Side-chain edits in a minibinder against a Brevundimonas polyketide cyclase family protein

Target, a polyketide cyclase/dehydrase and lipid transport protein from Brevundimonas, or possibly one domain of it: MDFRVENKIGVPATSDALWEVLSDLGRWPHWNPVFVEAEGALGFGAPLSLVERIEGLGERRVQARLGDWVPYSKLVWAEKRGWQFTSTRYVLIDEIARGSCIVTNGEIYGGMRGESWFMKHRRSLRLACETMNEALRDQALARES

Starting binder, 80 residues: MEKKLEEVLKKFSPSERKILEELFEELKSIFKKMRKKGPSEELYDKAEKVFDAIDEFAEGNEELKESIYEIGEDLYKEYR

A model of the two together, with the target as the first chain:
């Protein structure tokens, strides 16, 4: 069984515009309803402290580490609380033509408690990915105008 | 895992040791069911409650807590 949620949207913006919004981690609370607190800076394995708000589930603190990131293309971060809970969150930007991107926002859960969390809340977790995608789109478009 | 479990159990009274052994056996049984029949919310709820009970035995002892967590991880990897 794959313990993953994912949302994809088309965005009429350049990958530059999307990345400029996404990579400014400390400003996420200004546009992103899903991450209402955010502290961190880009760096391989760097800490990322977030407060995640998911409709129906409330708020929780996420103490994560940045993983793979590729400017204009990919941002990944992961939370690990021992073996019992893991999650890997990713945002992928694919510029399929100039000024036209597909943005993928997803998360993979592992460990006993992570798998349990997914099983109980997958609908809300998927909607959170969709919400962040739409907010990222809106913010990127607003900045370009 | 058998040696790690034996070392942990030696730190407890005979009655506590028996309870802890039964909890680890129950956890193993739940993971086996998940592998054989597929995971379910009921099985995860049971596993979480069982491990919470195991974790309470190590309250206030970080070294013991680390050992218990390693045993839980070994069971999960081997039987789930």
């Amino acid at each position: 069984m794959d313990f993953r949620v994912e949302n994809k949207i088309g965005v009429p913006a350049t990958s530059d515009a999307l990345w400029e919004v996404l990579s400014d981690l400390g400003r996420w609370p200004h546009w992103n309803p899903v991450f209402v607190e955010a502290e961190g800076a880009l760096g391989f394995g760097a800490p990322l402290s977030l407060v995640e708000r998911i409709e129906g589930l409330g708020e929780r603190r996420v103490q994560a580490r940045l993983g793979d990131w590729v400017p204009y293309s990919k941002l990944v971060w992961a939370e690990k609380r021992g073996w019992q809970f893991t999650s890997t969150r990713y945002v992928l930007i694919d510029e399929i033509a100039r000024g036209s991107c597909i943005v993928t926002n997803g998360e993979i859960y592992g460990g006993m408690r992570g798998e349990s969390w997914f099983m109980k809340h997958r609908r809300s977790l998927r909607l959170a990915c969709e919400t962040m995608n739409e907010a990222l789109r809106d913010q990127a478009l607003a900045r370009e105008s | 895992m058998e040696k790690k479990l034996e070392e942990v159990l030696k730190k407890f009274s005979p009655s506590e040791r028996k309870i802890l052994e039964e909890l680890f056996e129950e956890l193993k049984s739940i993971f086996k069911k998940m592998r054989k029949k597929g995971p379910s919310e009921e099985l995860y709820d049971k596993a979480e409650k069982v491990f919470d009970a195991i974790d309470e035995f190590a309250e206030g002892n970080e070294e013991l807590k680390e050992s218990i967590y390693e045993i839980g991880e070994d069971l999960y990897k081997e039987y789930r």

The target site comprises a helical stretch bearing Met112, Arg113, Glu115, Ser116, Met119 and Lys120, the loop residues Met1, Trp83, Gln84 and Gly111, and Phe3 on a strand. The binder faces it with helices 2, 3 and 4. All structures and binding effects here are computed, not measured, and may be mistaken. Each candidate is built from and compared with the current lead, initially the starting binder.

1. E41Y is predicted to be deleterious. In binder helix 3, the tyrosine rests against target Lys120 as Glu41 did, but the salt bridge from binder Asp45 to that lysine disappears. Removing a negative charge and adding bulk may disturb this charged patch.

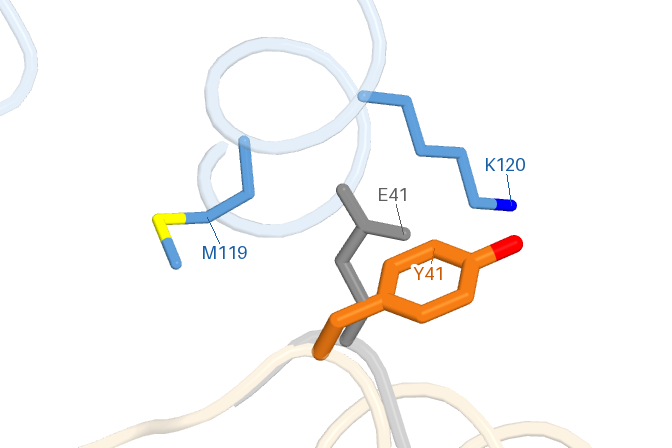
E41Y beside target Met119 and Lys120, with the old side chain gray, the new one orange and the target's residues blue. Throughout, dashed lines are the polar contacts of just the one model drawn; a bond that most other predictions lack is treated as absent in the text.

2. Y44H with A47V, both in helix 3, is predicted to be strongly deleterious, and no reliable bound arrangement emerges. In the current lead, Tyr44 lies across target Met112, Glu115, Ser116 and Met119 and hydrogen-bonds to Glu115, while Ala47 touches Met112. Histidine has less reach and valine needs more room, but this pair cannot apportion the loss.

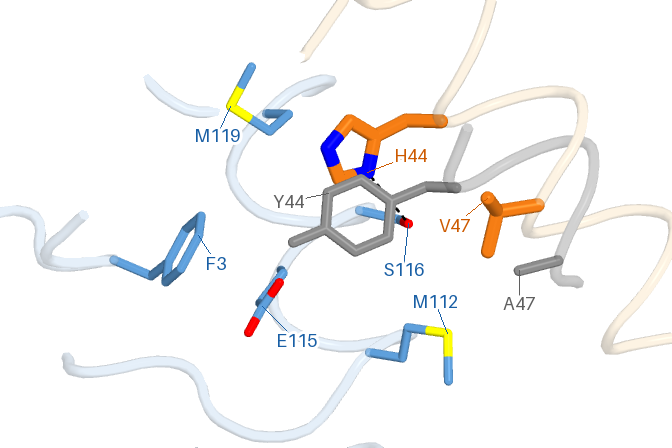
Y44H and A47V with target Phe3, Met112, Glu115, Ser116 and Met119.

3. The pair A47M and E48G is also predicted to be strongly deleterious, leaving the binder's placement uncertain. Methionine may crowd target Met112, which Ala47 contacts. Glycine tends to weaken helices, and it removes the Glu48 side chain that lies against Met112, forms a salt bridge with Arg113 and hydrogen-bonds to Ser116.

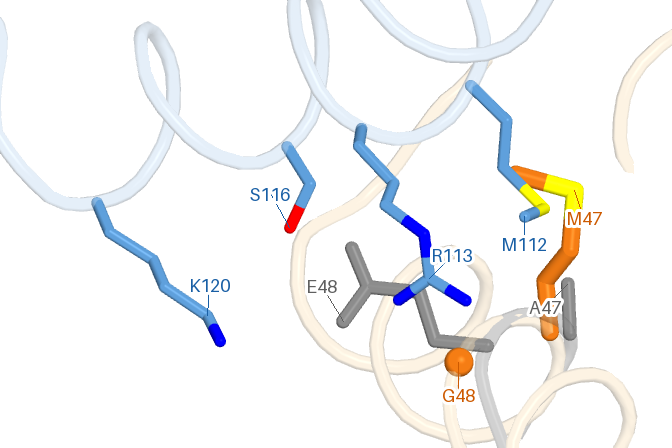
E48G and A47M, laid onto the current lead's pose, with target Met112, Arg113, Ser116 and Lys120.

4. S40N is predicted to be neutral. Serine and asparagine alike only graze target Met119 from this binder loop, so the position probably contributes little. The edit is not kept.

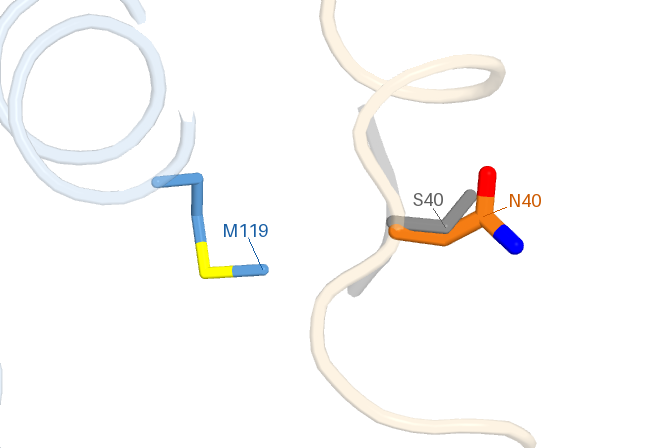
S40N near target Met119.

5. Together, D45Y and D52N are predicted to be deleterious. These helix 3 aspartates form salt bridges with target Lys120 and Arg113, respectively. Tyr45 finds no lasting contact, and Asn52 keeps only a hydrogen bond to Arg113. Lost charge pairing is a likely cause, at either position or both.

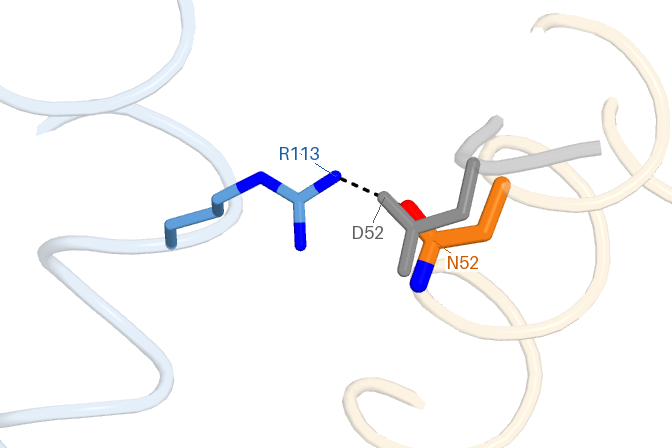
D52N beside target Arg113.

6. F31Y with E48S is predicted to be strongly deleterious. Phe31, in helix 2, sits against target Trp83 and Met112, whereas Tyr31 merely brushes Gln84 and Met112. Ser48 loses the links to Arg113 and Ser116, and binder Glu73 and Tyr76 leave Trp83. A hydroxyl in a nonpolar contact and a shortened, uncharged residue 48 could each contribute.

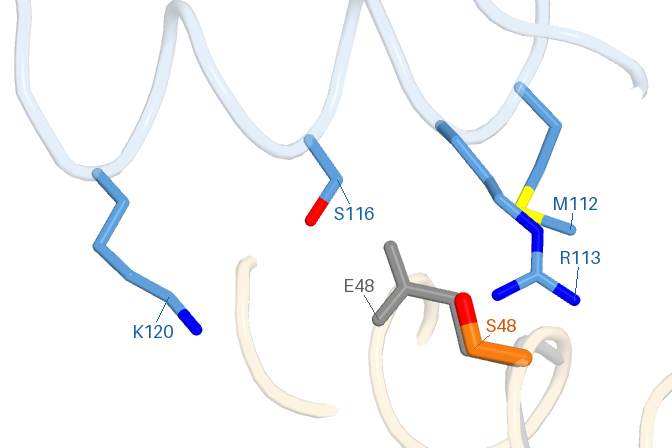
E48S with target Met112, Arg113, Ser116 and Lys120.

7. E48N alone is predicted to be deleterious. Asparagine hydrogen-bonds to target Arg113 and Ser116 but gives up the salt bridge and the packing against Met112. Binder Phe51 and Ile54 gain contacts, while Glu41 and Asp45 release Lys120 and Glu73 releases Trp83. Hydrogen bonding alone seems not to replace glutamate's length and charge.

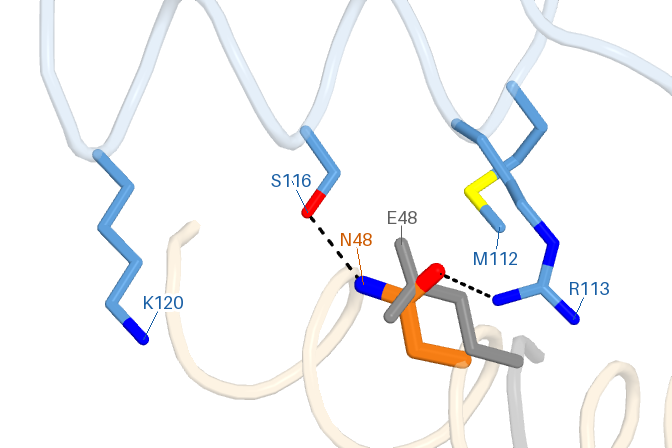
E48N with target Met112, Arg113, Ser116 and Lys120.

8. Combining P39E and R80L is predicted to be strongly deleterious, with no dependable model of the complex. Binder Pro39, in a loop, only skims target Met1, Phe3 and Met119, while the terminal Arg80 forms a salt bridge with Glu115. Leucine cannot pair with that acid, though losing the proline's rigidity may matter too.

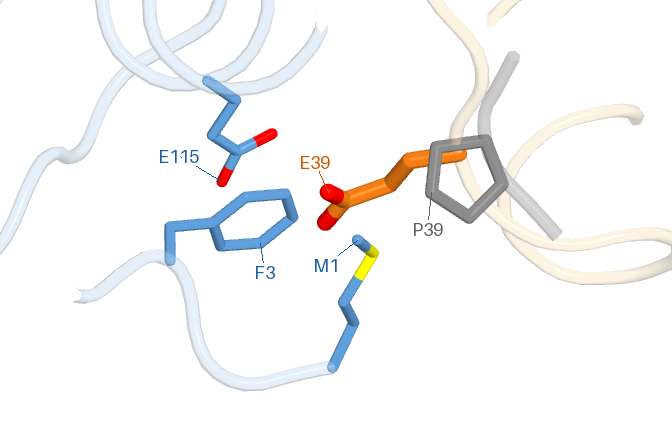
P39E, laid onto the current lead's pose, with target Met1, Phe3 and Glu115.

9. A47V on its own is predicted to be strongly deleterious. Valine still contacts target Met112, and binder Met34 and Phe51 join it there, but Tyr69, Glu73 and Tyr76 all lose their contacts with Trp83. The branched side chain may act as a wedge that shifts helix 4 away from the tryptophan. This edit could by itself account for much of the loss in candidate 2.

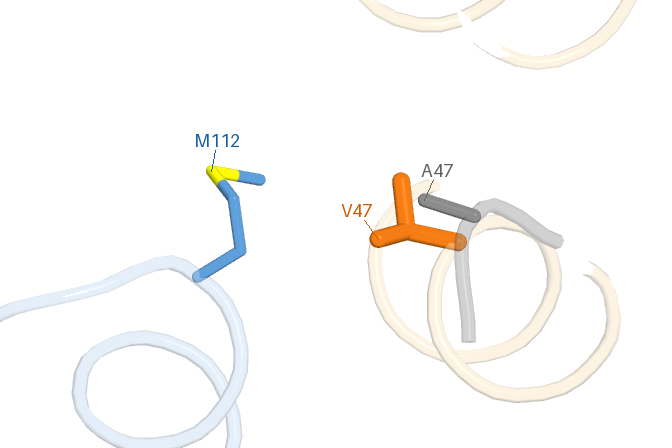
A47V against target Met112.

10. E41A is predicted to be neutral and is not retained. Alanine gives up the contact with target Lys120 and only grazes Met119. Glu41 thus seems dispensable, so the cost of tyrosine here more likely reflects bulk than lost charge. The salt bridge from binder Glu48 to target Arg113 also vanishes, and the contacts do not explain why this is tolerated.

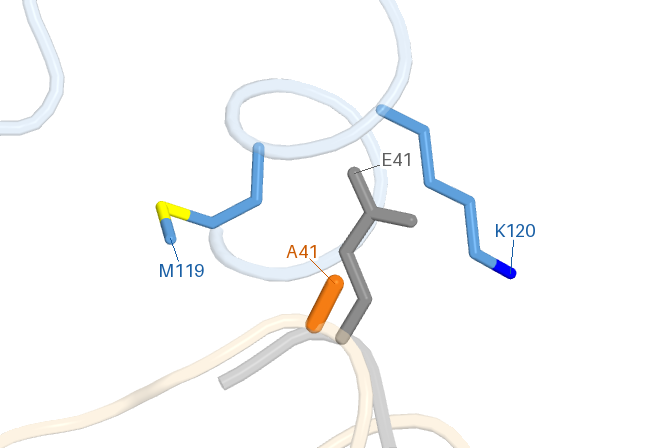
E41A near target Met119 and Lys120.

11. E73Y with Y76N, both in helix 4, is predicted to be deleterious. Residue 73 moves from target Trp83 to Gln84, packing against it and hydrogen-bonding to its backbone. Tyr76 covers Trp83, Gly111 and Met112 and hydrogen-bonds to Glu115, whereas Asn76 scarcely reaches Gln84. The new ring probably fails to compensate for the one removed, although neither edit is tested alone.

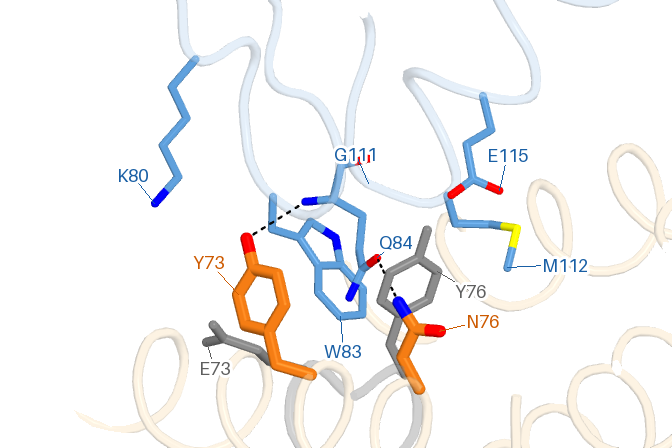
Y76N and E73Y with target Lys80, Trp83, Gln84, Gly111, Met112 and Glu115.

12. F51L is predicted to be beneficial. In helix 3, Phe51 contacts target Trp83 and Gln84, and leucine keeps both while adding Met112 and Arg113. Binder Asp55 gains a hydrogen bond to Gln84 and a salt bridge with Arg113, and Glu48 shifts its packing from Arg113 to Ser116. The smaller, flexible side chain may let the helix settle more snugly between the target's loop and helix. This candidate becomes the current lead.

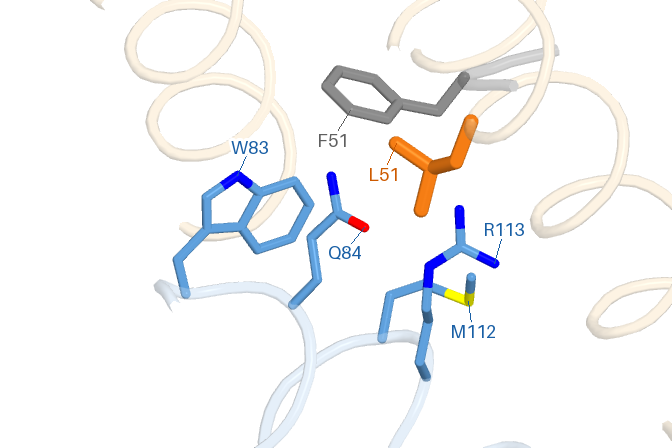
F51L among target Trp83, Gln84, Met112 and Arg113.

13. E48V with D55E is predicted to be strongly deleterious. Glu55 preserves the aspartate's links to target Gln84 and Arg113. Val48, however, loses the salt bridge to Arg113 and the hydrogen bond to Ser116, and binder Leu51 slips off Trp83. The valine is the likelier cause, given the result for E48N, but it is not isolated here.

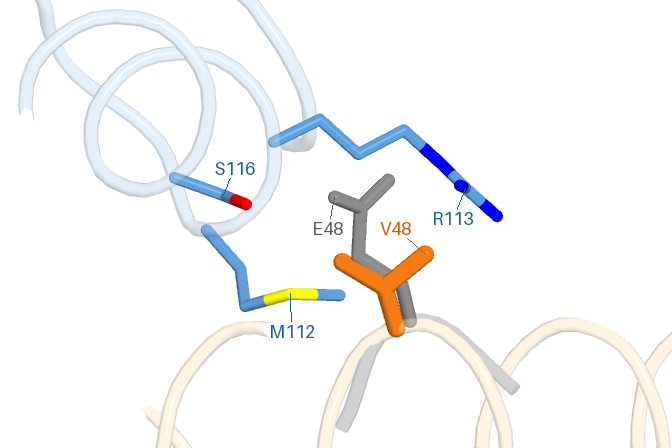
E48V with target Met112, Arg113 and Ser116.

14. The edits Y44Q and Y76V are together predicted to be strongly deleterious, and no credible docked position remains. In the current lead, both binder tyrosines lie against target Met112 and hydrogen-bond to Glu115. Glutamine lacks the broad ring, and valine lacks both ring and hydroxyl, so much of the grip on this helix is presumably lost.

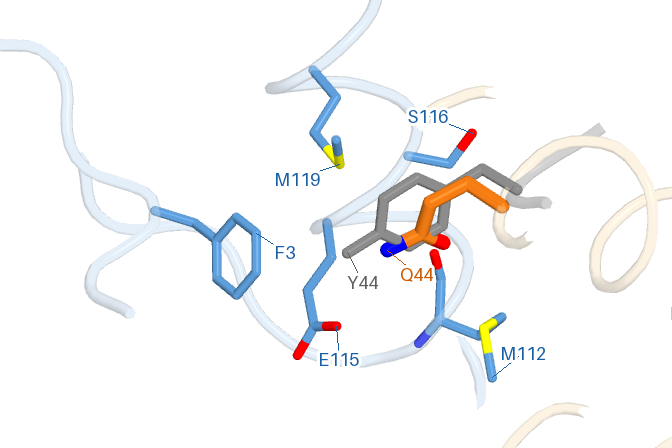
Y44Q with target Phe3, Met112, Glu115, Ser116 and Met119.

15. F31L with E73D is predicted to be beneficial. Leu31 keeps the phenylalanine's contact with target Met112. Where Glu73 simply rests on Trp83, the shorter Asp73 hydrogen-bonds to Trp83 and Gln84. Binder Met34 now packs against Met112, and Ile54 and Tyr69 against Trp83. In exchange, Glu48 leaves Met112, Tyr76 leaves Trp83, and Asp55 loses its bond to Gln84. Closer nonpolar packing and better-placed hydrogen bonds may both help, so neither edit can take sole credit. Both carry forward into the current lead.

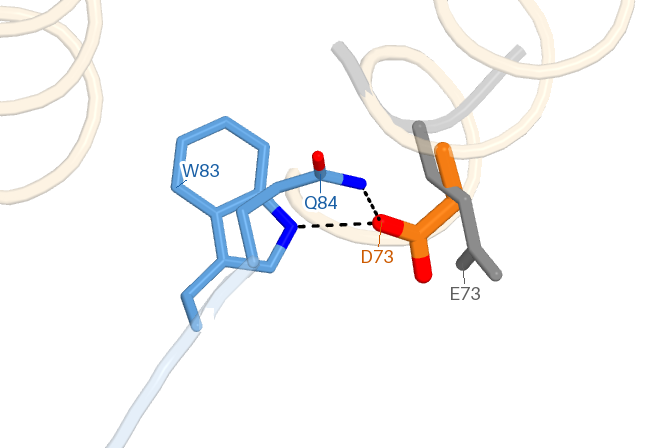
E73D beside target Trp83 and Gln84.

16. D74A is predicted to be neutral. Neither aspartate nor alanine at this helix 4 position makes a lasting contact with the target, which fits the lack of effect. The edit is not adopted.

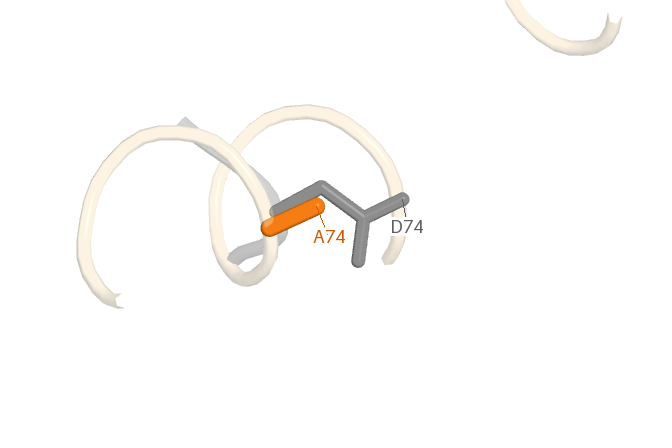
D74A, with no target residue close enough to be drawn.

The best design overall is candidate 15, which carries F31L, F51L and E73D. It has a confidently modelled interface and is predicted to be a large improvement on the starting binder.

Final sequence: MEKKLEEVLKKFSPSERKILEELFEELKSILKKMRKKGPSEELYDKAEKVLDAIDEFAEGNEELKESIYEIGDDLYKEYR

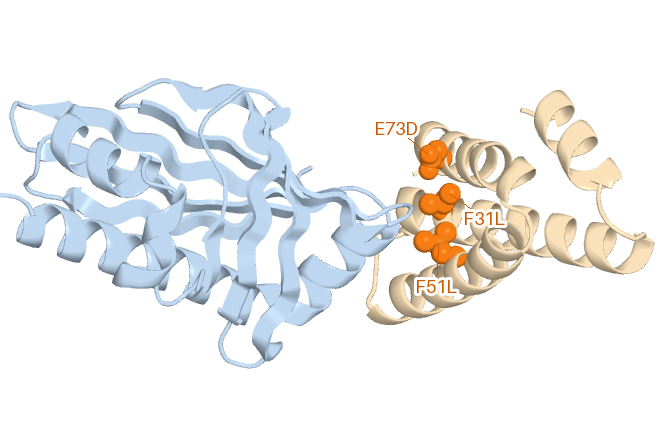
The whole final complex, with the target pale blue, the binder pale orange and the side chains that differ from the start as orange spheres.

The predictions favor a binder that surrounds target Met112 and Trp83 with closely fitting nonpolar side chains. Binder Leu51 touches both, Leu31, Met34 and Ala47 meet Met112, and Ile54 and Tyr69 meet Trp83. Leucine is preferred to phenylalanine at 51, and position 47 does best with alanine among the residues tried. Tyr44 and Tyr76 supply rings for the target's helix and hydroxyls for Glu115, which also pairs with binder Arg80, though these three are only edited alongside other positions.

Around this core, the models favor binder acids at 48, 52 and 55 facing target Arg113, with the clearest evidence for Glu48. Asp73, introduced together with Leu31, provides hydrogen bonds to target Trp83 and Gln84. Binder positions 40 and 74 tolerate the edits tried, and 41 accepts alanine. The predictions argue against bulk at 41 or 47, an uncharged residue at 48, and the loss of the tyrosines or charged partners that face the target's helix.